# Fitting a helical minibinder to a plasmid stabilization protein

The target is a plasmid stabilization protein from Pseudomonadota, and the site on it poses a problem of mixed chemistry. Its helices set acidic side chains beside leucines and isoleucines, while a neighbouring strand and the start of a helix present arginines. A partner must cover the nonpolar surface without stranding either kind of charge.

The target sequence, possibly one domain of the protein: MRVRLSRRAETDLIEITDFIALDNSERASEFEDGLLEHAHKIAQAPLGYVERPELKKGIRSCAHGAYVIFFTIDDQGVRIERILHGARDLGSSRDSVAPRTSDAELL

The starting minibinder, 73 residues long: MKKIIIGKAKRLAKLYYVLVVEQGLKSEEDKDKIGKEKFKDVIDILESAENPEKKYDEVREKLIDDMHKYIDN

Predicted structure:
Amino acid sequence: MRVRLSRRAETDLIEITDFIALDNSERASEFEDGLLEHAHKIAQAPLGYVERPELKKGIRSCAHGAYVIFFTIDDQGVRIERILHGARDLGSSRDSVAPRTSDAELL
Amino acid sequence: MKKIIIGKAKRLAKLYYVLVVEQGLKSEEDKDKIGKEKFKDVIDILESAENPEKKYDEVREKLIDDMHKYIDN
Repeated sequence: MRVRLSRRAETDLIEITDFIALDNSERASEFEDGLLEHAHKIAQAPLGYVERPELKKGIRSCAHGAYVIFFTIDDQGVRIERILHGARDLGSSRDSVAPRTSDAELL
Repeated sequence: MKKIIIGKAKRLAKLYYVLVVEQGLKSEEDKDKIGKEKFKDVIDILESAENPEKKYDEVREKLIDDMHKYIDN
């Protein structure tokens, strides 16, 4: 199964790794490698990941450290739609264990 | 300053290689040739640039556009 990134997800990943590199360039490279490796793991069994229909039809999610990978499945494989920071980008709070419905506008 | 920009370029080239070259091409000869050419092009452009940071922003957008020619097809 193939792994693809949407244009927004590519920008997400580049911005994340550029941000990490301000502190440590090696950690930025490690994050990129780990994210891509995780995406390939998702593509091996994508139906095993939680669906988030309240956010967008067909969207699934998977945690990756402090980030959440949002993806869809098609006939070619997995398309990563967004890579968002759980605390910073999503409406999650200390009192909530799940993203809020308003997070759908990010997708 | 050039070290930071070259680091960014290396990560960008890696992303292109994994998503486009490694998955998108069937021939090992084509994978090797295209991967080497794209990496060299990016580094050469940045090494010759008067303002590497600004040039990187331009190269990044162009490379993202190029990746979508292969990824979305």

All structures and binding outcomes here are computed, and none is measured. Each candidate makes substitutions in the baseline, the best binder so far, and is compared with it.

## 1. p.Arg60Val

With p.Arg60Val, predicted binding is much weaker. Binder Arg60, on helix 3, packs against target Ile14, whereas the valine candidate has no reliable modelled pose. Arginine's long stem can serve as a nonpolar surface, and valine may be too short to replace it.

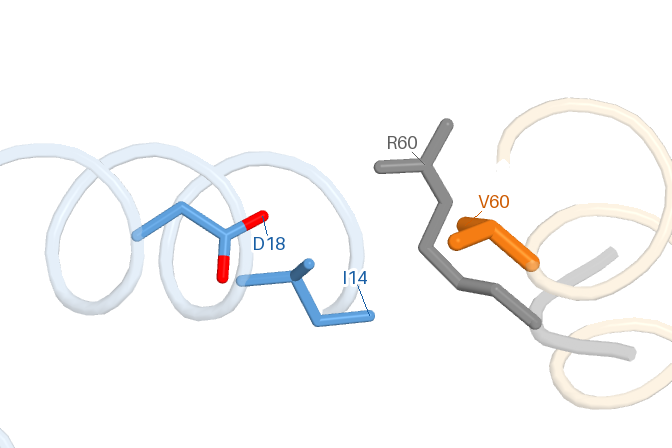
The p.Arg60Val substitution near target Ile14 and Asp18, with the old side chain gray, the new one orange and target residues blue. The close-ups each come from a single predicted structure, whose polar contacts are dashed; the text counts only contacts that most of the models share.

## 2. p.Arg11Leu/p.Asp72Thr

The pair p.Arg11Leu/p.Asp72Thr underperforms badly in silico. On binder helix 1, Arg11 forms a salt bridge with target Asp18 and rests on target Ala28 and Glu32. On helix 3, Asp72 pairs with target Arg79. Both charges disappear and no convincing complex emerges, but this candidate cannot apportion the loss.

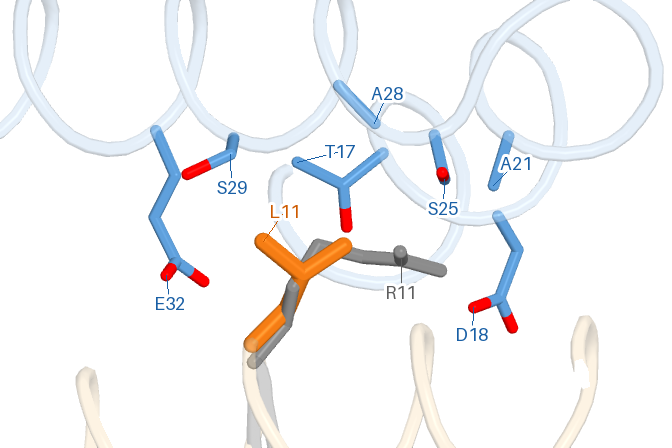
The p.Arg11Leu substitution among target Asp18, Ala28 and Glu32.

## 3. p.Arg11Leu

Alone, p.Arg11Leu gives weaker predicted binding, and the pose is again uncertain. Leucine cannot pair with target Asp18, which probably explains the cost. The drop is smaller than in candidate 2, suggesting that the loss of binder Asp72 also contributes there.

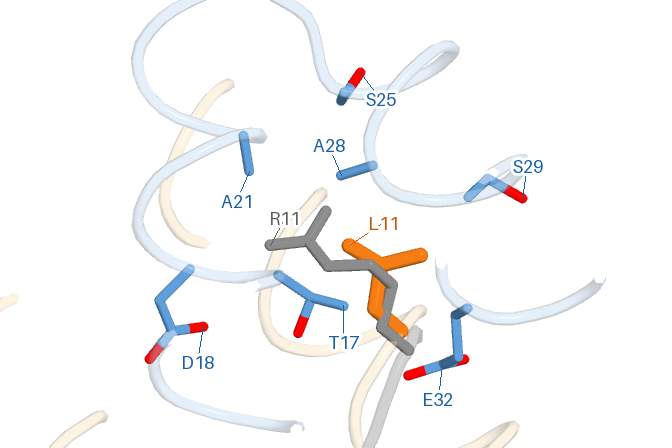
The p.Arg11Leu substitution with target Thr17, Asp18, Ala28 and Glu32.

## 4. p.Leu15Ile

Predicted binding is essentially unchanged by p.Leu15Ile. In binder helix 1, leucine touches target Ile14 and Leu36, while isoleucine meets target Leu13 and Glu32 instead. One set of packing partners seems about as good as the other, and the baseline keeps leucine.

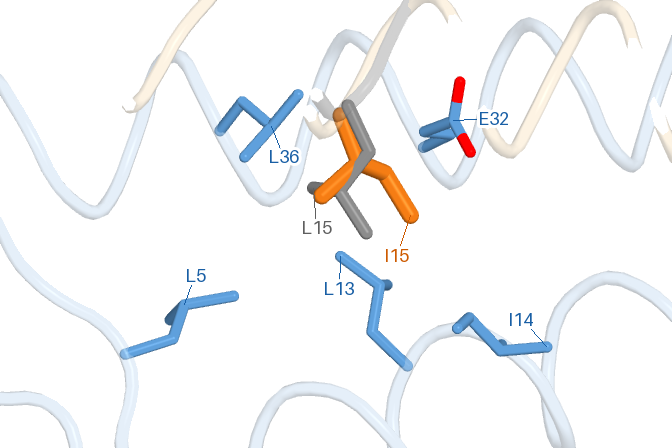
The p.Leu15Ile substitution amid target Leu13, Ile14, Glu32 and Leu36.

## 5. p.Met67Ala

The p.Met67Ala candidate underperforms by a wide margin in silico. Binder Met67 lies against target Glu10 from helix 3, and with alanine the binder cannot be placed reliably. Trimming the side chain to a methyl group may leave a gap at the interface or within the binder.

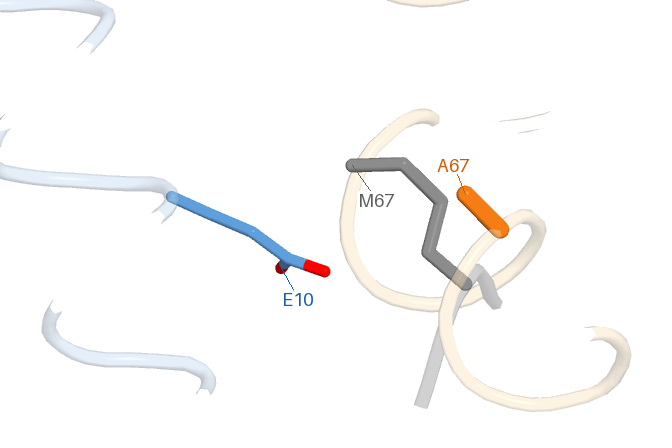
The p.Met67Ala substitution beside target Glu10.

## 6. p.Lys8Arg

In silico, p.Lys8Arg performs about as well as the baseline. Binder Lys8, on helix 1, leans on target Asp18; arginine keeps that contact and adds a salt bridge to it. An extra modelled interaction need not bring a net gain, and lysine stays.

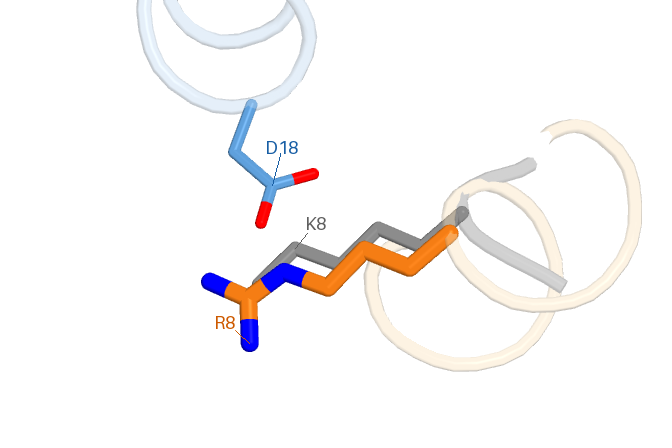
The p.Lys8Arg substitution beside target Asp18.

## 7. p.Lys8Asn

Predicted binding is far weaker with p.Lys8Asn. The contact with target Asp18 gives way to an uncertain pose. Since lysine and arginine perform alike, binder position 8 appears to need length, positive charge or both, and asparagine offers neither.

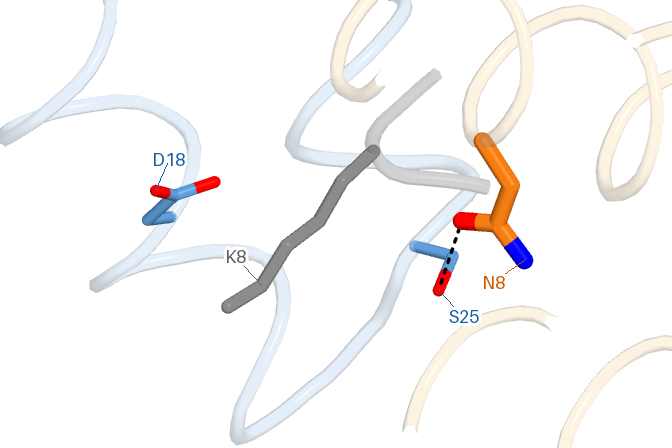
The p.Lys8Asn substitution near target Asp18 and Ser25.

## 8. p.Leu12Arg

Introducing p.Leu12Arg makes predicted binding much weaker. Binder Leu12 sits on target Ile14, and the arginine version yields no dependable complex. Although target Asp18 is nearby, pressing a charged group against a nonpolar surface plausibly costs more than it returns.

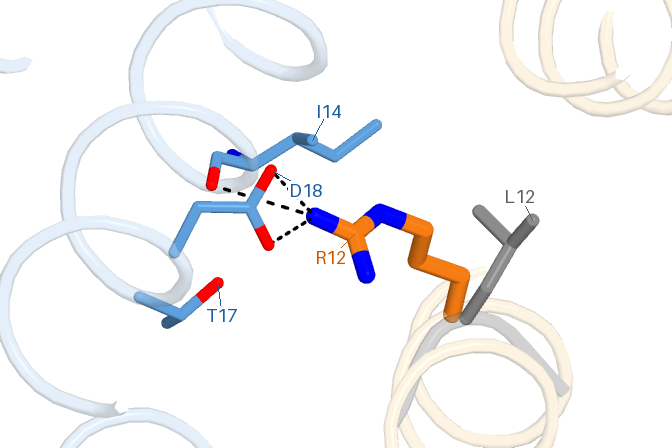
The p.Leu12Arg substitution near target Ile14, Thr17 and Asp18.

## 9. p.Val18Phe/p.Asp41Lys

The combination p.Val18Phe/p.Asp41Lys outperforms the baseline in silico and replaces it. On binder helix 1, Phe18 packs against target Leu36 as valine does, but with a larger surface. Position 41, on helix 2, makes no lasting target contact with either side chain.

Other contacts shift. Binder Lys14 gains a hydrogen bond to target Ser29 and a salt bridge to target Glu32, and binder Leu19 reaches target Glu10. Binder Gln23 lets go of target Val3, and binder Ile64 of target Ile14. The ring may reseat the helix, but neither substitution is tested alone, so the credit belongs to the pair.

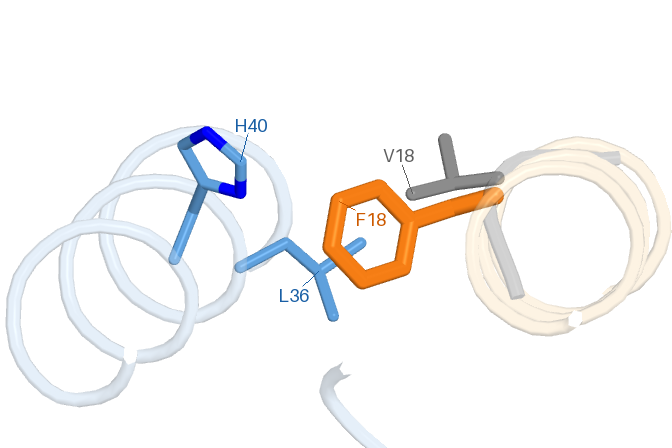
The p.Val18Phe substitution near target Leu36 and His40.

## 10. p.Gln23Ile

With p.Gln23Ile, the design underperforms severely in silico. In the baseline, Gln23 on binder helix 1 meets the target's strand, making a backbone hydrogen bond with Arg2 and packing on Arg4. Isoleucine leaves the pose unresolved, perhaps because a branched, nonpolar side chain suits this polar strand edge poorly.

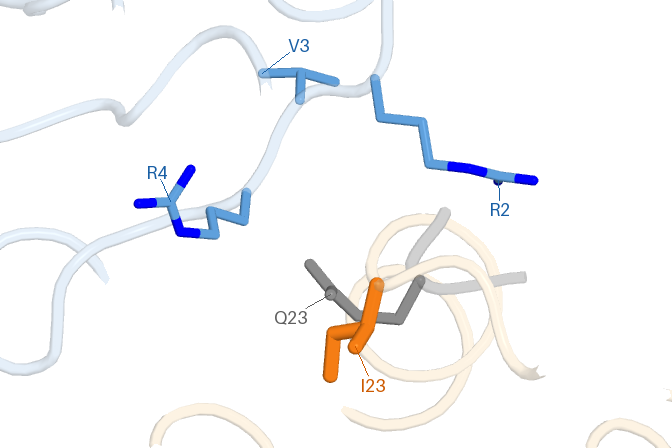
The p.Gln23Ile substitution alongside target Arg2, Val3 and Arg4.

## 11. p.Tyr16Lys

Predicted binding becomes far weaker with p.Tyr16Lys. Binder Tyr16, on helix 1, both packs on target Glu10 and hydrogen bonds to it. Lysine could in principle pair with that acid, yet no reliable pose results. Opposite charge seems a poor substitute for the ring's shape and its positioned hydroxyl.

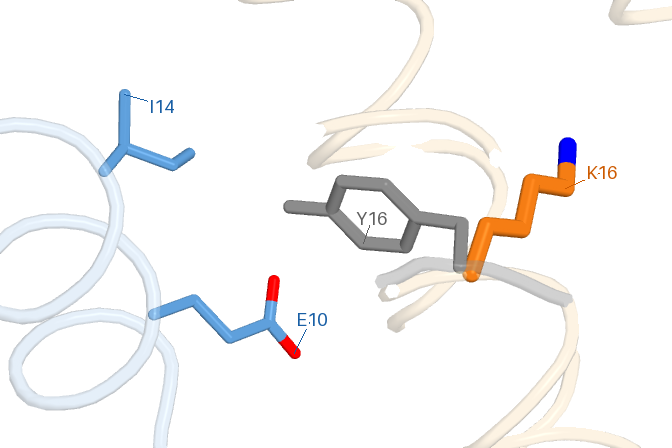
The p.Tyr16Lys substitution near target Glu10 and Ile14.

## 12. p.Ile64Leu

Predicted binding is stronger with p.Ile64Leu, which joins the baseline. By this stage binder Ile64, on helix 3, has no persistent target contact, whereas leucine packs on target Arg7 and Glu10. Leucine branches farther from the backbone and favors helices, and either property may help. Elsewhere, binder Arg11 picks up target Thr17, and binder Gln23 regains its hydrogen bond to the backbone of target Val3.

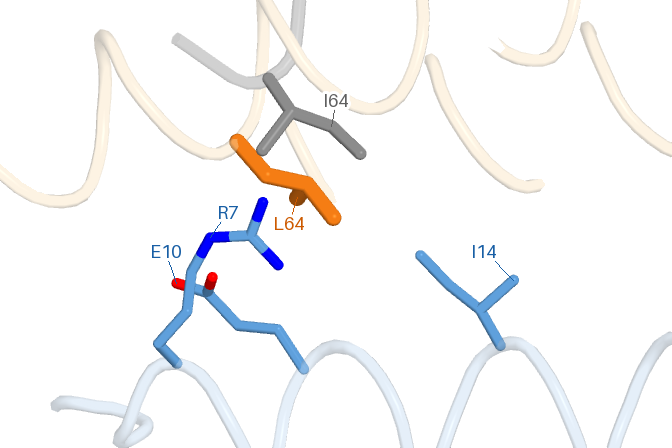
The p.Ile64Leu substitution facing target Arg7, Glu10 and Ile14.

## 13. p.Asp65Thr

The p.Asp65Thr candidate greatly underperforms in silico. Binder Asp65 forms a salt bridge from helix 3 to target Arg7, and neutral threonine makes no stable contact. Helix 1 changes too: binder Arg11 loses target Glu32, binder Glu22 loses its hydrogen bond to the target Val3 backbone, and binder Gln23 moves from target Arg4 to Val3. The salt bridge may help position the whole binder.

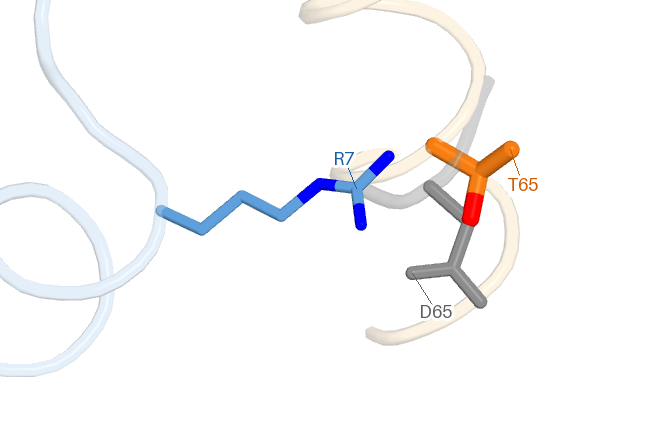
The p.Asp65Thr substitution beside target Arg7.

## 14. p.Lys8Arg/p.Arg11Gln

Together, p.Lys8Arg/p.Arg11Gln make predicted binding much weaker. Both original binder residues touch target Asp18, with Arg11 supplying a salt bridge and also packing on target Thr17, Ala28 and Glu32. The candidate has no trustworthy pose. Because p.Lys8Arg is neutral on the earlier baseline, suspicion falls on glutamine, which, like leucine, removes the charge at position 11.

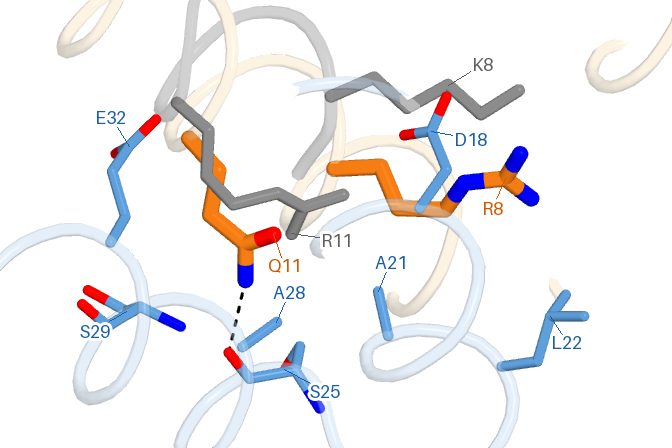
The p.Lys8Arg/p.Arg11Gln substitutions near target Asp18, Ala28 and Glu32.

## 15. p.Glu61Lys

Reversing a charge with p.Glu61Lys gives weaker predicted binding. Binder Glu61, on helix 3, pairs with target Arg7, while lysine holds no target contact and may be repelled. Binder Leu64 also slips off target Arg7, and binder Glu22 and Gln23 lose contacts with target Val3 and Arg4, respectively.

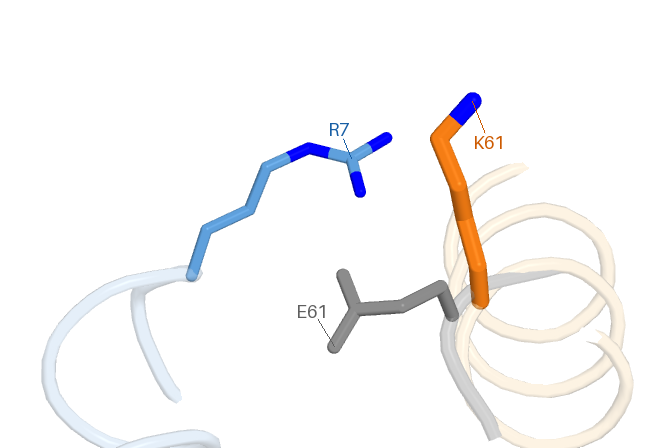
The p.Glu61Lys substitution beside target Arg7.

## 16. p.Lys14Tyr

In silico, p.Lys14Tyr underperforms heavily. From binder helix 1, Lys14 hydrogen bonds to target Ser29, lies across target Glu32 and Asp33, and forms a salt bridge with the latter. Tyrosine gives no credible pose. This acidic patch probably prefers a flexible cation to a bulky neutral ring.

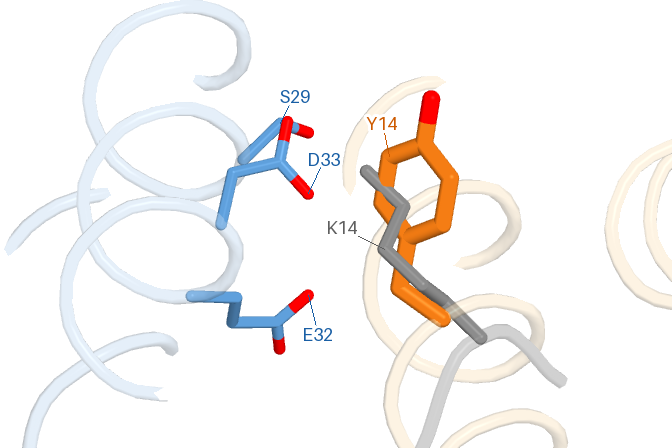
The p.Lys14Tyr substitution near target Ser29, Glu32 and Asp33.

## 17. p.Gln23Asn

The p.Gln23Asn candidate outperforms the baseline in silico and is carried forward. Binder Asn23 keeps the hydrogen bond to the target Val3 backbone but gives up glutamine's contacts with target Arg2 and Arg4. These contacts alone do not explain the gain. Unlike isoleucine, asparagine preserves the amide, and its shorter chain may be cheaper to hold in place.

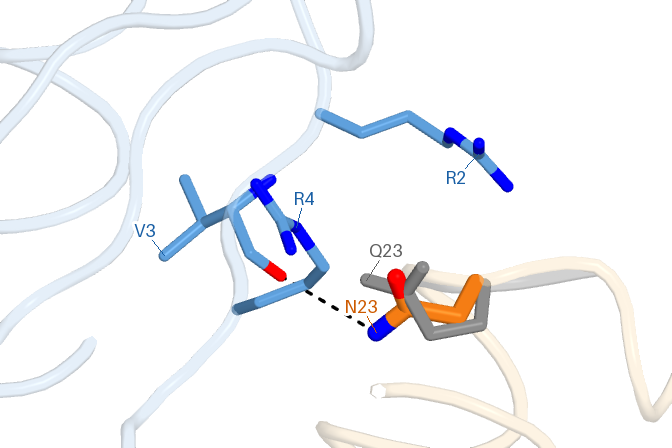
The p.Gln23Asn substitution alongside target Arg2, Val3 and Arg4.

## 18. p.Ala13Ile/p.Glu22Asp

Predicted binding is weaker for p.Ala13Ile/p.Glu22Asp, both on binder helix 1. Position 13 has no regular target contact before or after. Binder Glu22 packs on target Val3 and hydrogen bonds to its backbone and to target His40, whereas aspartate only grazes target Arg2 and Val3. Binder Leu64 gains target Ile14, without rescuing the result. Lost reach at position 22 is a plausible cause, though it is not isolated.

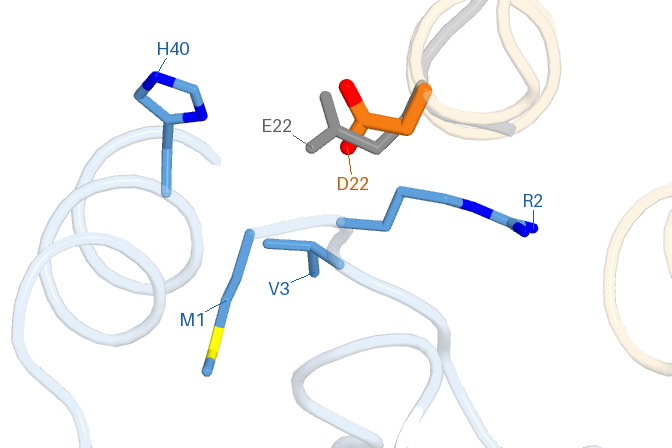
The p.Glu22Asp substitution near target Arg2, Val3 and His40.

## 19. p.Lys10Leu/p.Glu22Asp

The pair p.Lys10Leu/p.Glu22Asp underperforms sharply in silico. Neither lysine nor leucine at binder position 10, on helix 1, holds a target contact, and Asp22 loses the links to target Val3 and His40. Two losses sharing aspartate point toward a need for glutamate's length, although the accompanying substitutions may contribute. The contacts do not clearly explain why this loss is larger.

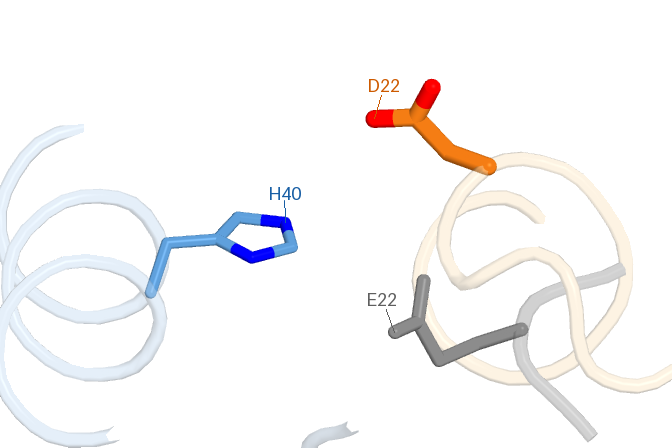
The p.Glu22Asp substitution near target His40, with the old binder superimposed on the new pose.

## The resulting design

The best design is candidate 17, which carries p.Val18Phe/p.Gln23Asn/p.Asp41Lys/p.Ile64Leu. Its predicted binding is much stronger than that of the starting binder, and its interface is modelled with confidence.

Its sequence: MKKIIIGKAKRLAKLYYFLVVENGLKSEEDKDKIGKEKFKKVIDILESAENPEKKYDEVREKLLDDMHKYIDN

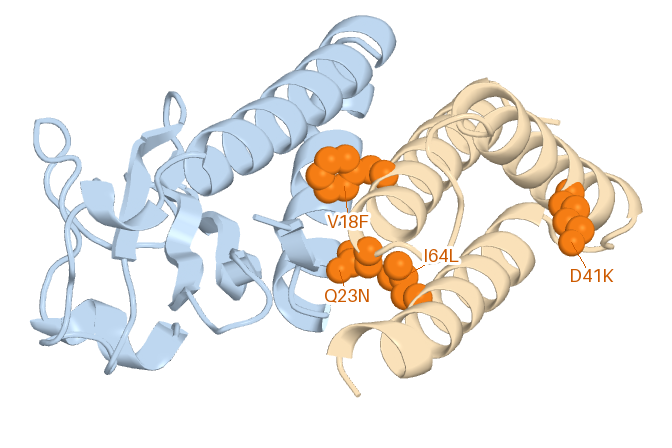
The whole final complex, with the target pale blue, the binder pale orange and side chains that differ from the start as orange spheres.

## What this target wants from a binder

The predictions favor charges matched to each side of the site. On binder helix 1, long cations at positions 8, 11 and 14 face target Asp18, Glu32 and Asp33. On helix 3, acids at positions 61 and 65 pair with target Arg7, and Asp72 pairs with target Arg4 and Arg79.

Between these charges, the models favor close packing. Binder Leu15 and the stem of Arg60 cover target Ile14, and Leu64 rests on target Arg7 and Glu10. Binder Phe18, introduced together with Lys41, covers target Val3 and Leu36. Binder Leu19, His68 and Ile71 also line the final interface, although they are never varied. Binder Leu12, Tyr16 and Met67 are worth keeping: they are not among the final contacts, but the replacement tried at each is predicted to be very costly.

At the target's strand, the predictions favor polar groups of suitable length, with binder Glu22 and Asn23 hydrogen bonding to the backbone of target Val3. They disfavor a nonpolar residue at position 23 and probably a shorter acid at position 22. Elsewhere, they argue against neutralizing or reversing paired charges, shrinking positions 60 and 67, or replacing Leu12 or Tyr16 with a cation.